The target was a DUF3791 domain-containing protein from Bacteroidales.

Target sequence: MNSDILRDKAEYLMSLISHFAERNGLSVPQAYRYVKRYGGICLVDEHYDIMHTLSFTDALGSMTMYMKRQGGAVG

Starting nanobody, numbered sequentially: QVQLQESGGGLVQAGGSLRLSCTTSGRTSSIDIISWFRQAPGEEREFVGAIFLELGVTDYADSVKGRFTISRDNAKNTFYLQMNSLKTEDTAVYYCAADLDDTVDDDGGTDYWGQGTQVTVSS

A model of the two together, with the target as the first chain:
């Protein structure tokens, strides 16, 4: 496995989580726990190839809407 | 089931450096996140940075990016906050906190906290 690809995916995920936290008035650990609980980490892991080609705003919005469909209340 | 103890705080002149330590004990294998927060008198507790152990990445508040670095020493169950180019606005009590991977109750907060260590940056 190419570690640069895994690192890029992890950094992308953390960027999404950090902006989700800022947008919603959460701490980064709180946002991470929420995103993990409502399937956001799995979403990014499974769909990275498509998601990182979107604008960042679109990717963040897609993740937010997906997590709401999974039962989350934030966003 | 997890205990955290901060150390390394003190008085330092602006522009100086300090390294804080967070020593973990108890069921440390369950820890997924180690975070640093700070709180100045009369202010809300502010996120400083975190290391996400499963992901293998760190993240920092904008106010400290490029000046603060989190690292770990697995042999000692210890996490470090290296603080460089300190400013008077960095004066605060610094806390480390742990989030466990398998938390049953989701209260939206960090599971375990240390007692805090005072950092005072003089001009």
């Amino acid at each position: 496995m190419n570690s640069d690809i895994l690192r890029d995916k992890a950094e992308y995920l953390m960027s999404l989580i950090s902006h989700f936290a800022e947008r919603n008035g959460l701490s980064v650990p709180q946002a991470y726990r929420y995103v993990k609980r409502y399937g956001g980490i799995c979403l990014v892991d499974e769909h990275y190839d498509i998601m990182h080609t979107l604008s960042f705003t679109d990717a963040l919005g897609s993740m937010t809407m997906y997590m709401k469909r999974q039962g989350g209340a934030v966003g | 089931q997890v205990q955290l103890q901060e150390s390394g705080g003190g008085l330092v002149q602006a522009g100086g450096s300090l390294r804080l330590s967070c020593t973990t004990s108890g069921r440390t294998s369950s820890i997924d996140i180690i975070s640093w927060f700070r709180q100045a008198p009369g202010e809300e507790r502010e996120f400083v940075g975190a290391i996400f152990l499963e992901l293998g990445v760190t993240d920092y508040a904008d106010s400290v990016k490029g000046r603060f670095t989190i690292s770990r020493d697995n042999a000692k169950n210890t996490f470090y906050l290296q603080m460089n180019s300190l400013k008077t606005e960095d004066t605060a009590v610094y806390y480390c906190a742990a989030d466990l991977d398998d938390t049953v109750d989701d209260d939206g907060g960090t599971d375990y906290w240390g007692q805090g260590t005072q950092v005072t940056v003089s001009s």

All structures and outcomes here were computed, and none was measured.

### Design 1

Thr103→Leu and Asp106→Ser changed CDR3, where Thr103 had no lasting contact and Asp106 formed a salt bridge with target Arg37. The pair was expected to make little difference, so the start remained the parent sequence. Leu103 only grazed target Arg37, and Ser106 target Arg33, suggesting that the bridge was dispensable.

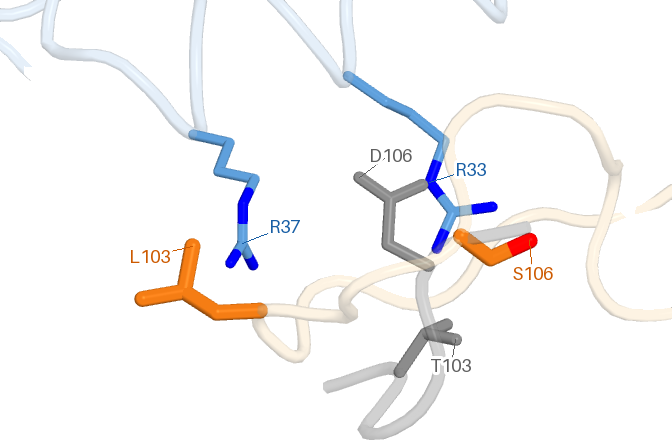
Thr103→Leu and Asp106→Ser near target Arg33 and Arg37, with old side chains gray, new ones orange and target residues blue. Here and below, any dashes link polar atoms that lie close in one sampled model; some don't hold up in repeat predictions, and the text doesn't count them.

### Design 2

Asp106→Pro and Asp107→Leu removed CDR3 salt bridges to target Arg37 and Arg33, respectively. This was expected to help greatly, and both mutations were kept.

Pro106 lay against target Arg33, Tyr34 and Arg37, while Leu107 reached target Leu26, Tyr34 and Val74. Their backbones hydrogen-bonded to target Arg33 and Gln30. Covering this largely nonpolar patch probably outweighed the lost charge pairs, though neither mutation could be credited alone.

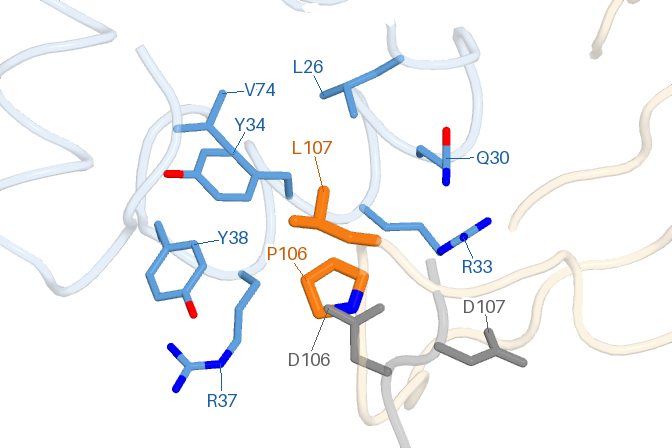
Asp106→Pro and Asp107→Leu near target Leu26, Arg33, Tyr34 and Arg37, with the old binder overlaid on the new pose.

### Design 3

Leu55→Phe enlarged a CDR2 residue touching target Leu13 and Tyr32, and Thr103→Tyr enlarged one touching target Arg33. Expected to hurt badly, the pair was dropped.

Phe55 met target Tyr32 and Ile41 but left Leu13, and Tyr103 hydrogen-bonded to the backbone of target Arg33. Binder Asp32 lost its hold on target Tyr32. The rigid phenyl ring may have fitted less well than leucine.

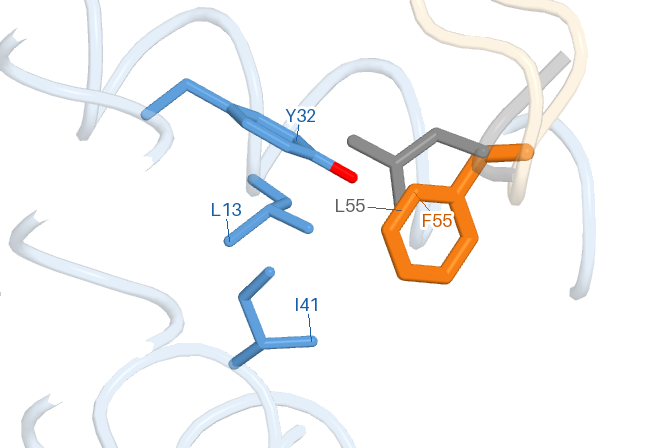
Leu55→Phe with target Leu13, Tyr32 and Ile41.

### Design 4

Val57→Ala trimmed a CDR2 contact with target Ala10 and Met14, while Thr110→Pro replaced a CDR3 residue that brushed target Arg33. The predicted effect was neutral, and neither was kept. Ala57 still reached target Met14 and Pro110 had no stable partner, so the old side chains probably contributed little.

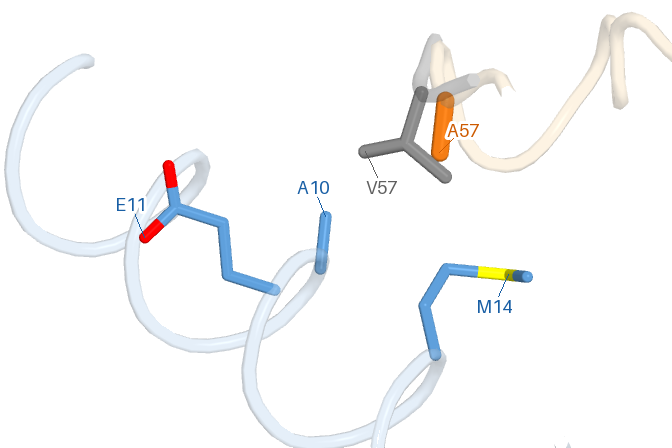
Val57→Ala with target Ala10, Glu11 and Met14.

### Design 5

Pro106→Phe and Leu107→Glu replaced the CDR3 pair covering the patch around target Tyr34. They were expected to hurt considerably, and the parent sequence stayed.

Phe106 reached target Tyr34 and Val74, but Glu107 merely skimmed target Gln30. A carboxylate is costly to bury, which may explain why position 107 left the nonpolar surface.

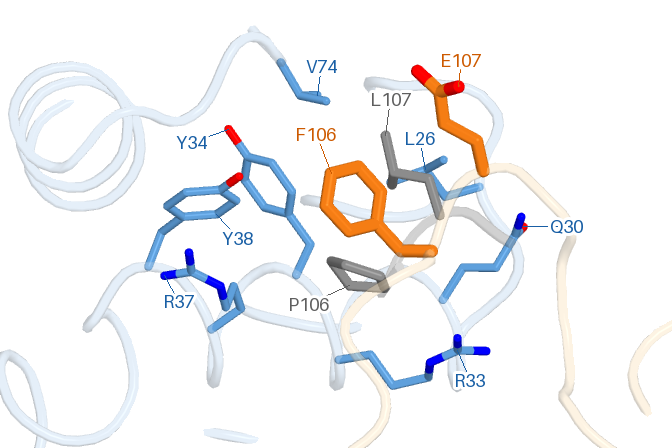
Pro106→Phe and Leu107→Glu with target Leu26, Gln30, Tyr34 and Val74.

### Design 6

Phe52→Val and Val57→Phe swapped two CDR2 side chains. Phe52 had touched target Met14, Val28 and Tyr32, and Val57 target Ala10 and Met14. The swap was expected to hurt severely and was discarded. The binder could not be placed reliably, leaving no contacts to explain the result.

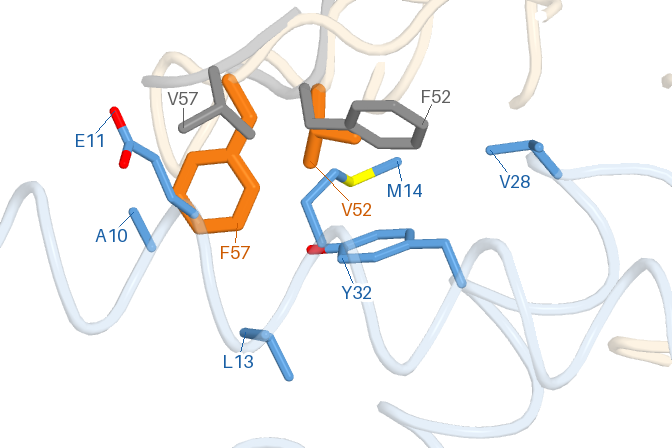
Phe52→Val and Val57→Phe with target Ala10, Met14, Val28 and Tyr32.

### Design 7

Asp59→Trp changed a CDR2 residue resting on target Met14. This mutation was expected to help and joined the parent sequence.

Trp59 spread across Met14, Ser15 and Ser18 on a target helix, and framework Phe37 gained contact with target Pro29. The broad indole probably covered the helix better than a small acid, even though binder Asp32 and Phe52 gave up some contacts.

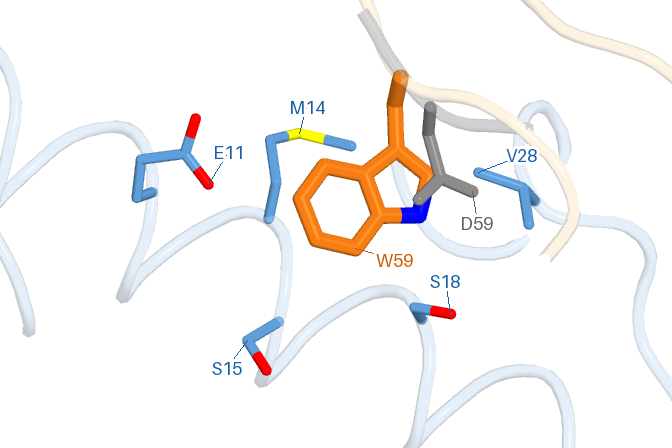
Asp59→Trp with target Met14, Ser15 and Ser18.

### Design 8

Phe52→Trp enlarged the ring lying against target Met14 and Tyr32. It was expected to hurt a great deal, so phenylalanine stayed.

Trp52 kept both partners and added target Val28, but binder Glu54 lost its salt bridge to target Lys36. The extra bulk may have displaced the neighbouring part of CDR2.

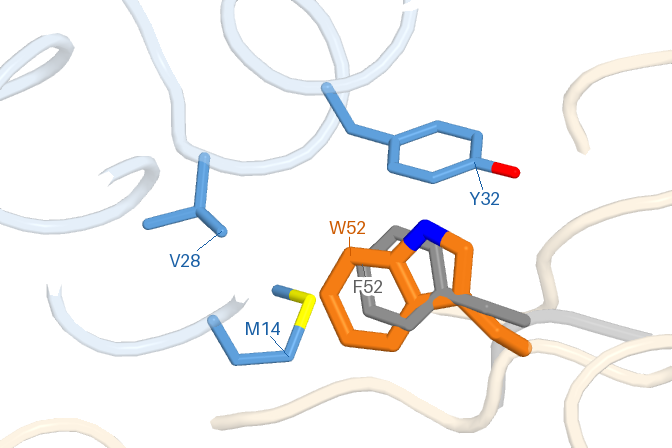
Phe52→Trp with target Met14, Val28 and Tyr32.

### Design 9

Trp59→Asp took the indole off target Met14, Ser15 and Ser18, and Thr103→Asp altered a contact with target Arg33. The combination was expected to hurt and was set aside.

Asp59 touched target Met14 and hydrogen-bonded to Ser18, while Asp103 found no lasting partner. That hydrogen bond apparently could not replace the lost packing.

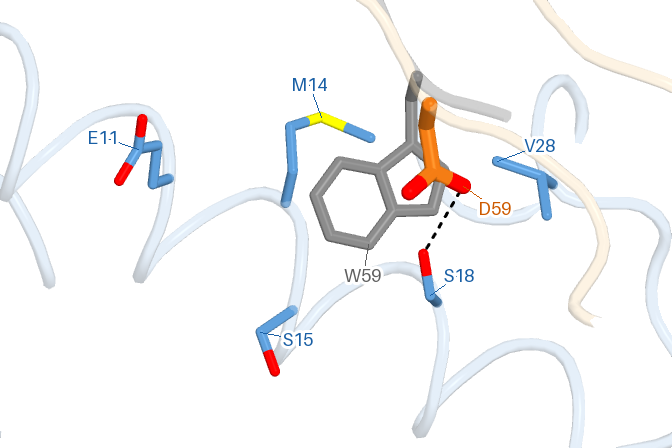
Trp59→Asp with target Met14, Ser15 and Ser18.

### Design 10

Asp99→Phe removed a CDR3 salt bridge to target Arg33. It was expected neither to help nor to hurt, and was not adopted. Phe99 leaned on target Pro29 and Arg33, so new packing may have offset the missing charge pair.

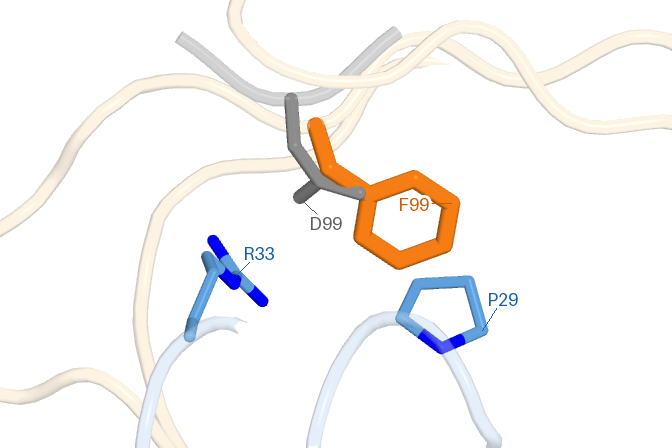
Asp99→Phe with target Pro29 and Arg33.

### Design 11

Ile33→Glu changed a CDR1 residue nestled against target Pro29, Tyr32 and Arg33, while Asp99→Gln neutralized an acid paired with that arginine. Together they were expected to hurt sharply, and neither was retained.

Glu33 formed a salt bridge with target Arg33 but abandoned Pro29 and Tyr32, and Gln99 hydrogen-bonded to the same arginine. Since design 10 had tolerated an uncharged position 99, losing the isoleucine's packing seemed the likelier cause.

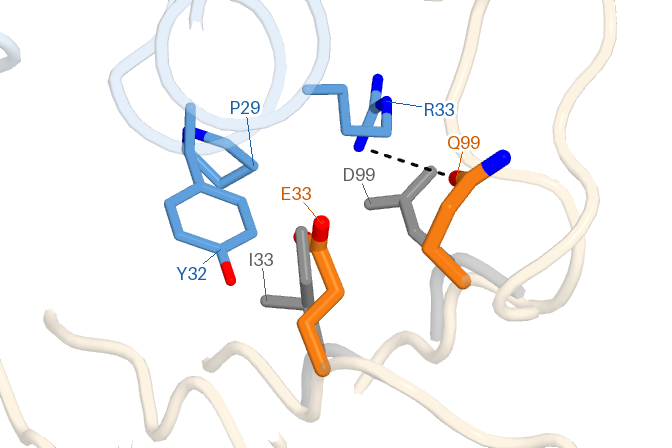
Ile33→Glu and Asp99→Gln with target Pro29, Tyr32 and Arg33.

### Design 12

Trp59→Asp removed the ring covering target Met14, Ser15 and Ser18, and Gly108→Ser changed a CDR3 residue whose backbone bonded to target Gln30 and Arg33. This design was expected to hurt, leaving the parent sequence unchanged.

Ser108 preserved those hydrogen bonds and added another to target Arg33. Asp59 reached only target Met14 and Ser18, so reduced helix coverage was again the probable cost.

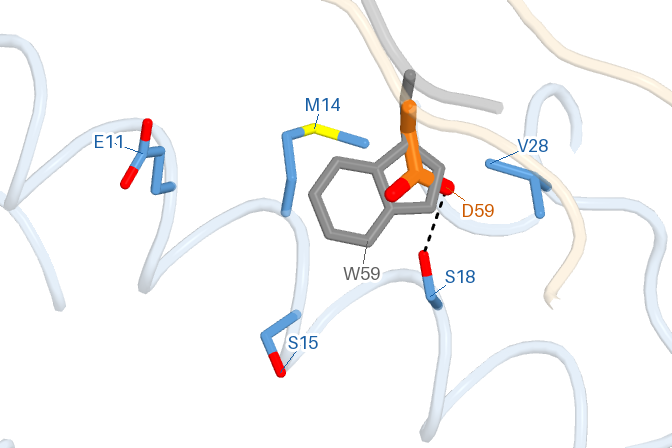
Trp59→Asp beside target Met14, Ser15 and Ser18.

### Design 13

Asp32→Gln removed a CDR1 salt bridge to target Lys36, and Gly109→Tyr added bulk where CDR3 grazed target Gln30 and Arg33. Little change was expected, and neither mutation was carried forward. Gln32 settled against target Tyr32, perhaps compensating for the bridge, while Tyr109 made no persistent contact.

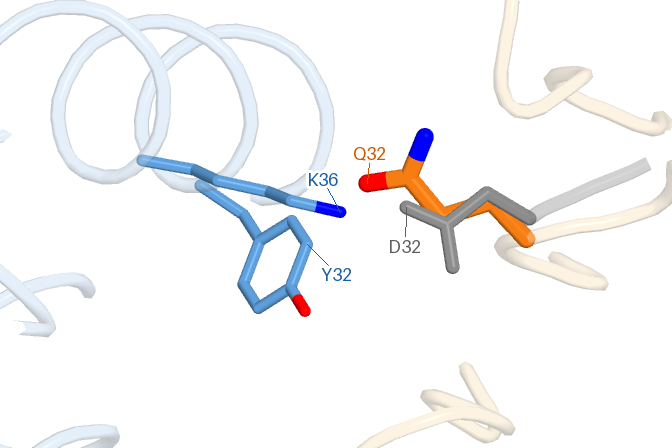
Asp32→Gln with target Tyr32 and Lys36.

### Design 14

Val57→Lys replaced a contact with target Met14, and Leu107→Pro shortened the residue touching target Leu26, Tyr34 and Val74. The pair was expected to help, and both entered the parent sequence.

Lys57 lay along target Ala10 and Glu11, forming a salt bridge with the latter. Pro107 retained only target Tyr34, but binder Asp101 and Asp111 gained bridges to target Lys36 and Arg33, respectively. The benefit could have come from the new charge pairs, a stiffer CDR3, or both.

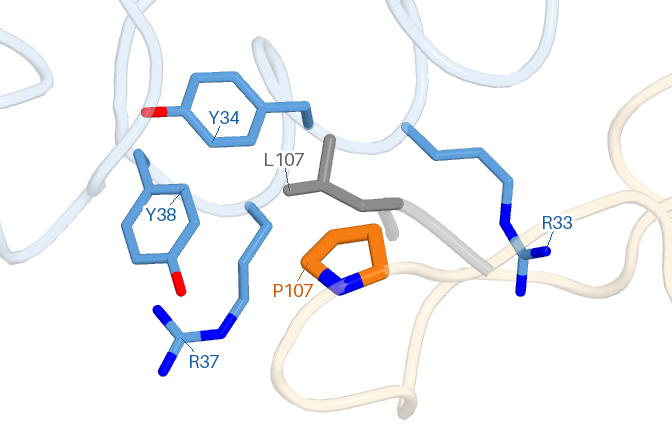
Leu107→Pro near target Arg33, Tyr34 and Arg37, with the old binder overlaid on the new pose.

### Design 15

Leu55→Thr and Pro107→Phe altered residues touching target Leu13 and Met14, and target Tyr34, respectively. They were expected to hurt heavily and were dropped. No dependable binding arrangement emerged, so the effect of a smaller, more polar residue at 55 could not be separated from that of a bulkier one at 107.

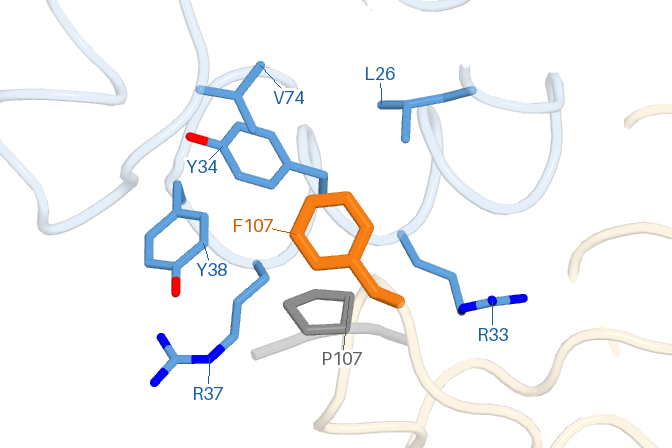
Pro107→Phe with target Leu26, Tyr34 and Val74.

### Design 16

Trp59→Asp, this time alone, removed the ring spanning target Glu11, Met14, Ser15 and Ser18. It was expected to hurt greatly, and tryptophan stayed.

Asp59 touched just target Met14 and Val28, and framework Phe37 lost target Ser27 and Pro29. With no second mutation involved, this supported the idea that broad coverage at position 59 mattered.

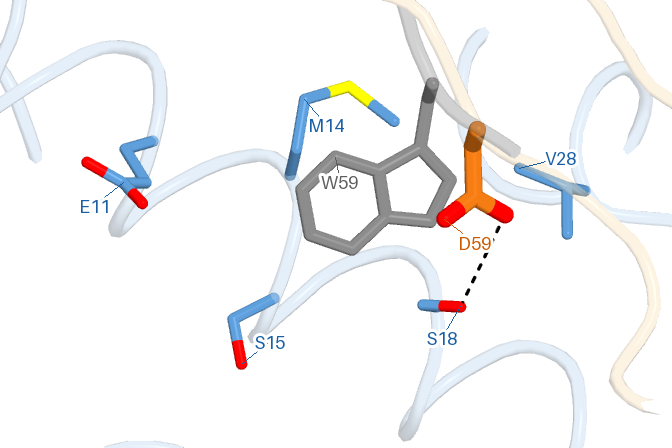
Trp59→Asp with target Glu11, Met14, Ser15, Ser18 and Val28.

### Design 17

Asp32→Tyr replaced an acid paired with target Lys36, and Asp102→Ile replaced a CDR3 acid with no regular partner. Expected to hurt badly, both were discarded. The modelled placement was too uncertain to reveal why, although design 13 suggested that the charge at 32 was not essential.

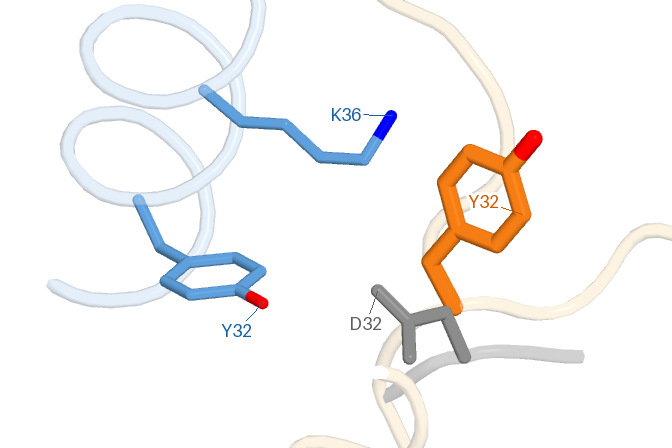
Asp32→Tyr with target Tyr32 and Lys36.

### What the predictions favored

Design 14 was the best overall, combining Val57→Lys, Asp59→Trp, Asp106→Pro and Asp107→Pro. It was predicted to be far better than the start, with a confidently modelled interface.

Final sequence: QVQLQESGGGLVQAGGSLRLSCTTSGRTSSIDIISWFRQAPGEEREFVGAIFLELGKTWYADSVKGRFTISRDNAKNTFYLQMNSLKTEDTAVYYCAADLDDTVDPPGGTDYWGQGTQVTVSS

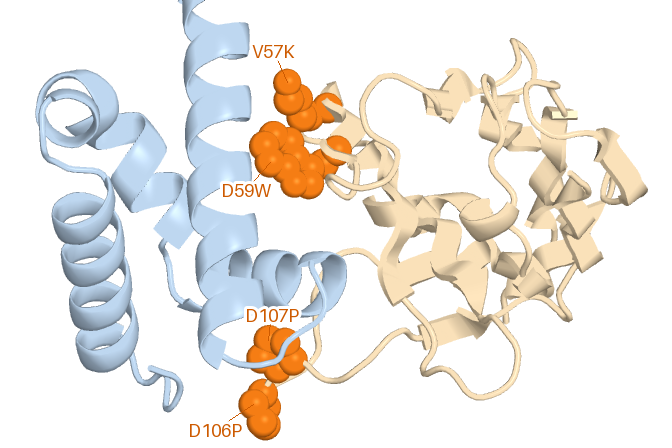
The final complex, with the target pale blue, the binder pale orange and side chains that differ from the start as orange spheres.

Along the target helix around Met14, the predictions favored tryptophan at binder position 59, phenylalanine at 52 and probably leucine at 55. Binder Ile33 and framework Phe37 and Phe47 supplied nonpolar packing around target Pro29. In CDR3, proline at 106 with leucine or proline at 107 suited the surface around target Tyr34, while in CDR2 Lys57 complemented target Glu11. The preferences at 57, 106 and 107 all rested on paired mutations.

Binder acids at 32, 54, 99, 101, 105 and 111 met the target's basic Arg33, Lys36 and Arg37, although those at 32 and 99 appeared replaceable. The predictions argued most directly against tryptophan at 52 and aspartate at 59, and more tentatively against acids at 33 or 107. Overall, they favored well-fitted nonpolar side chains at the packing sites, with complementary charges around them.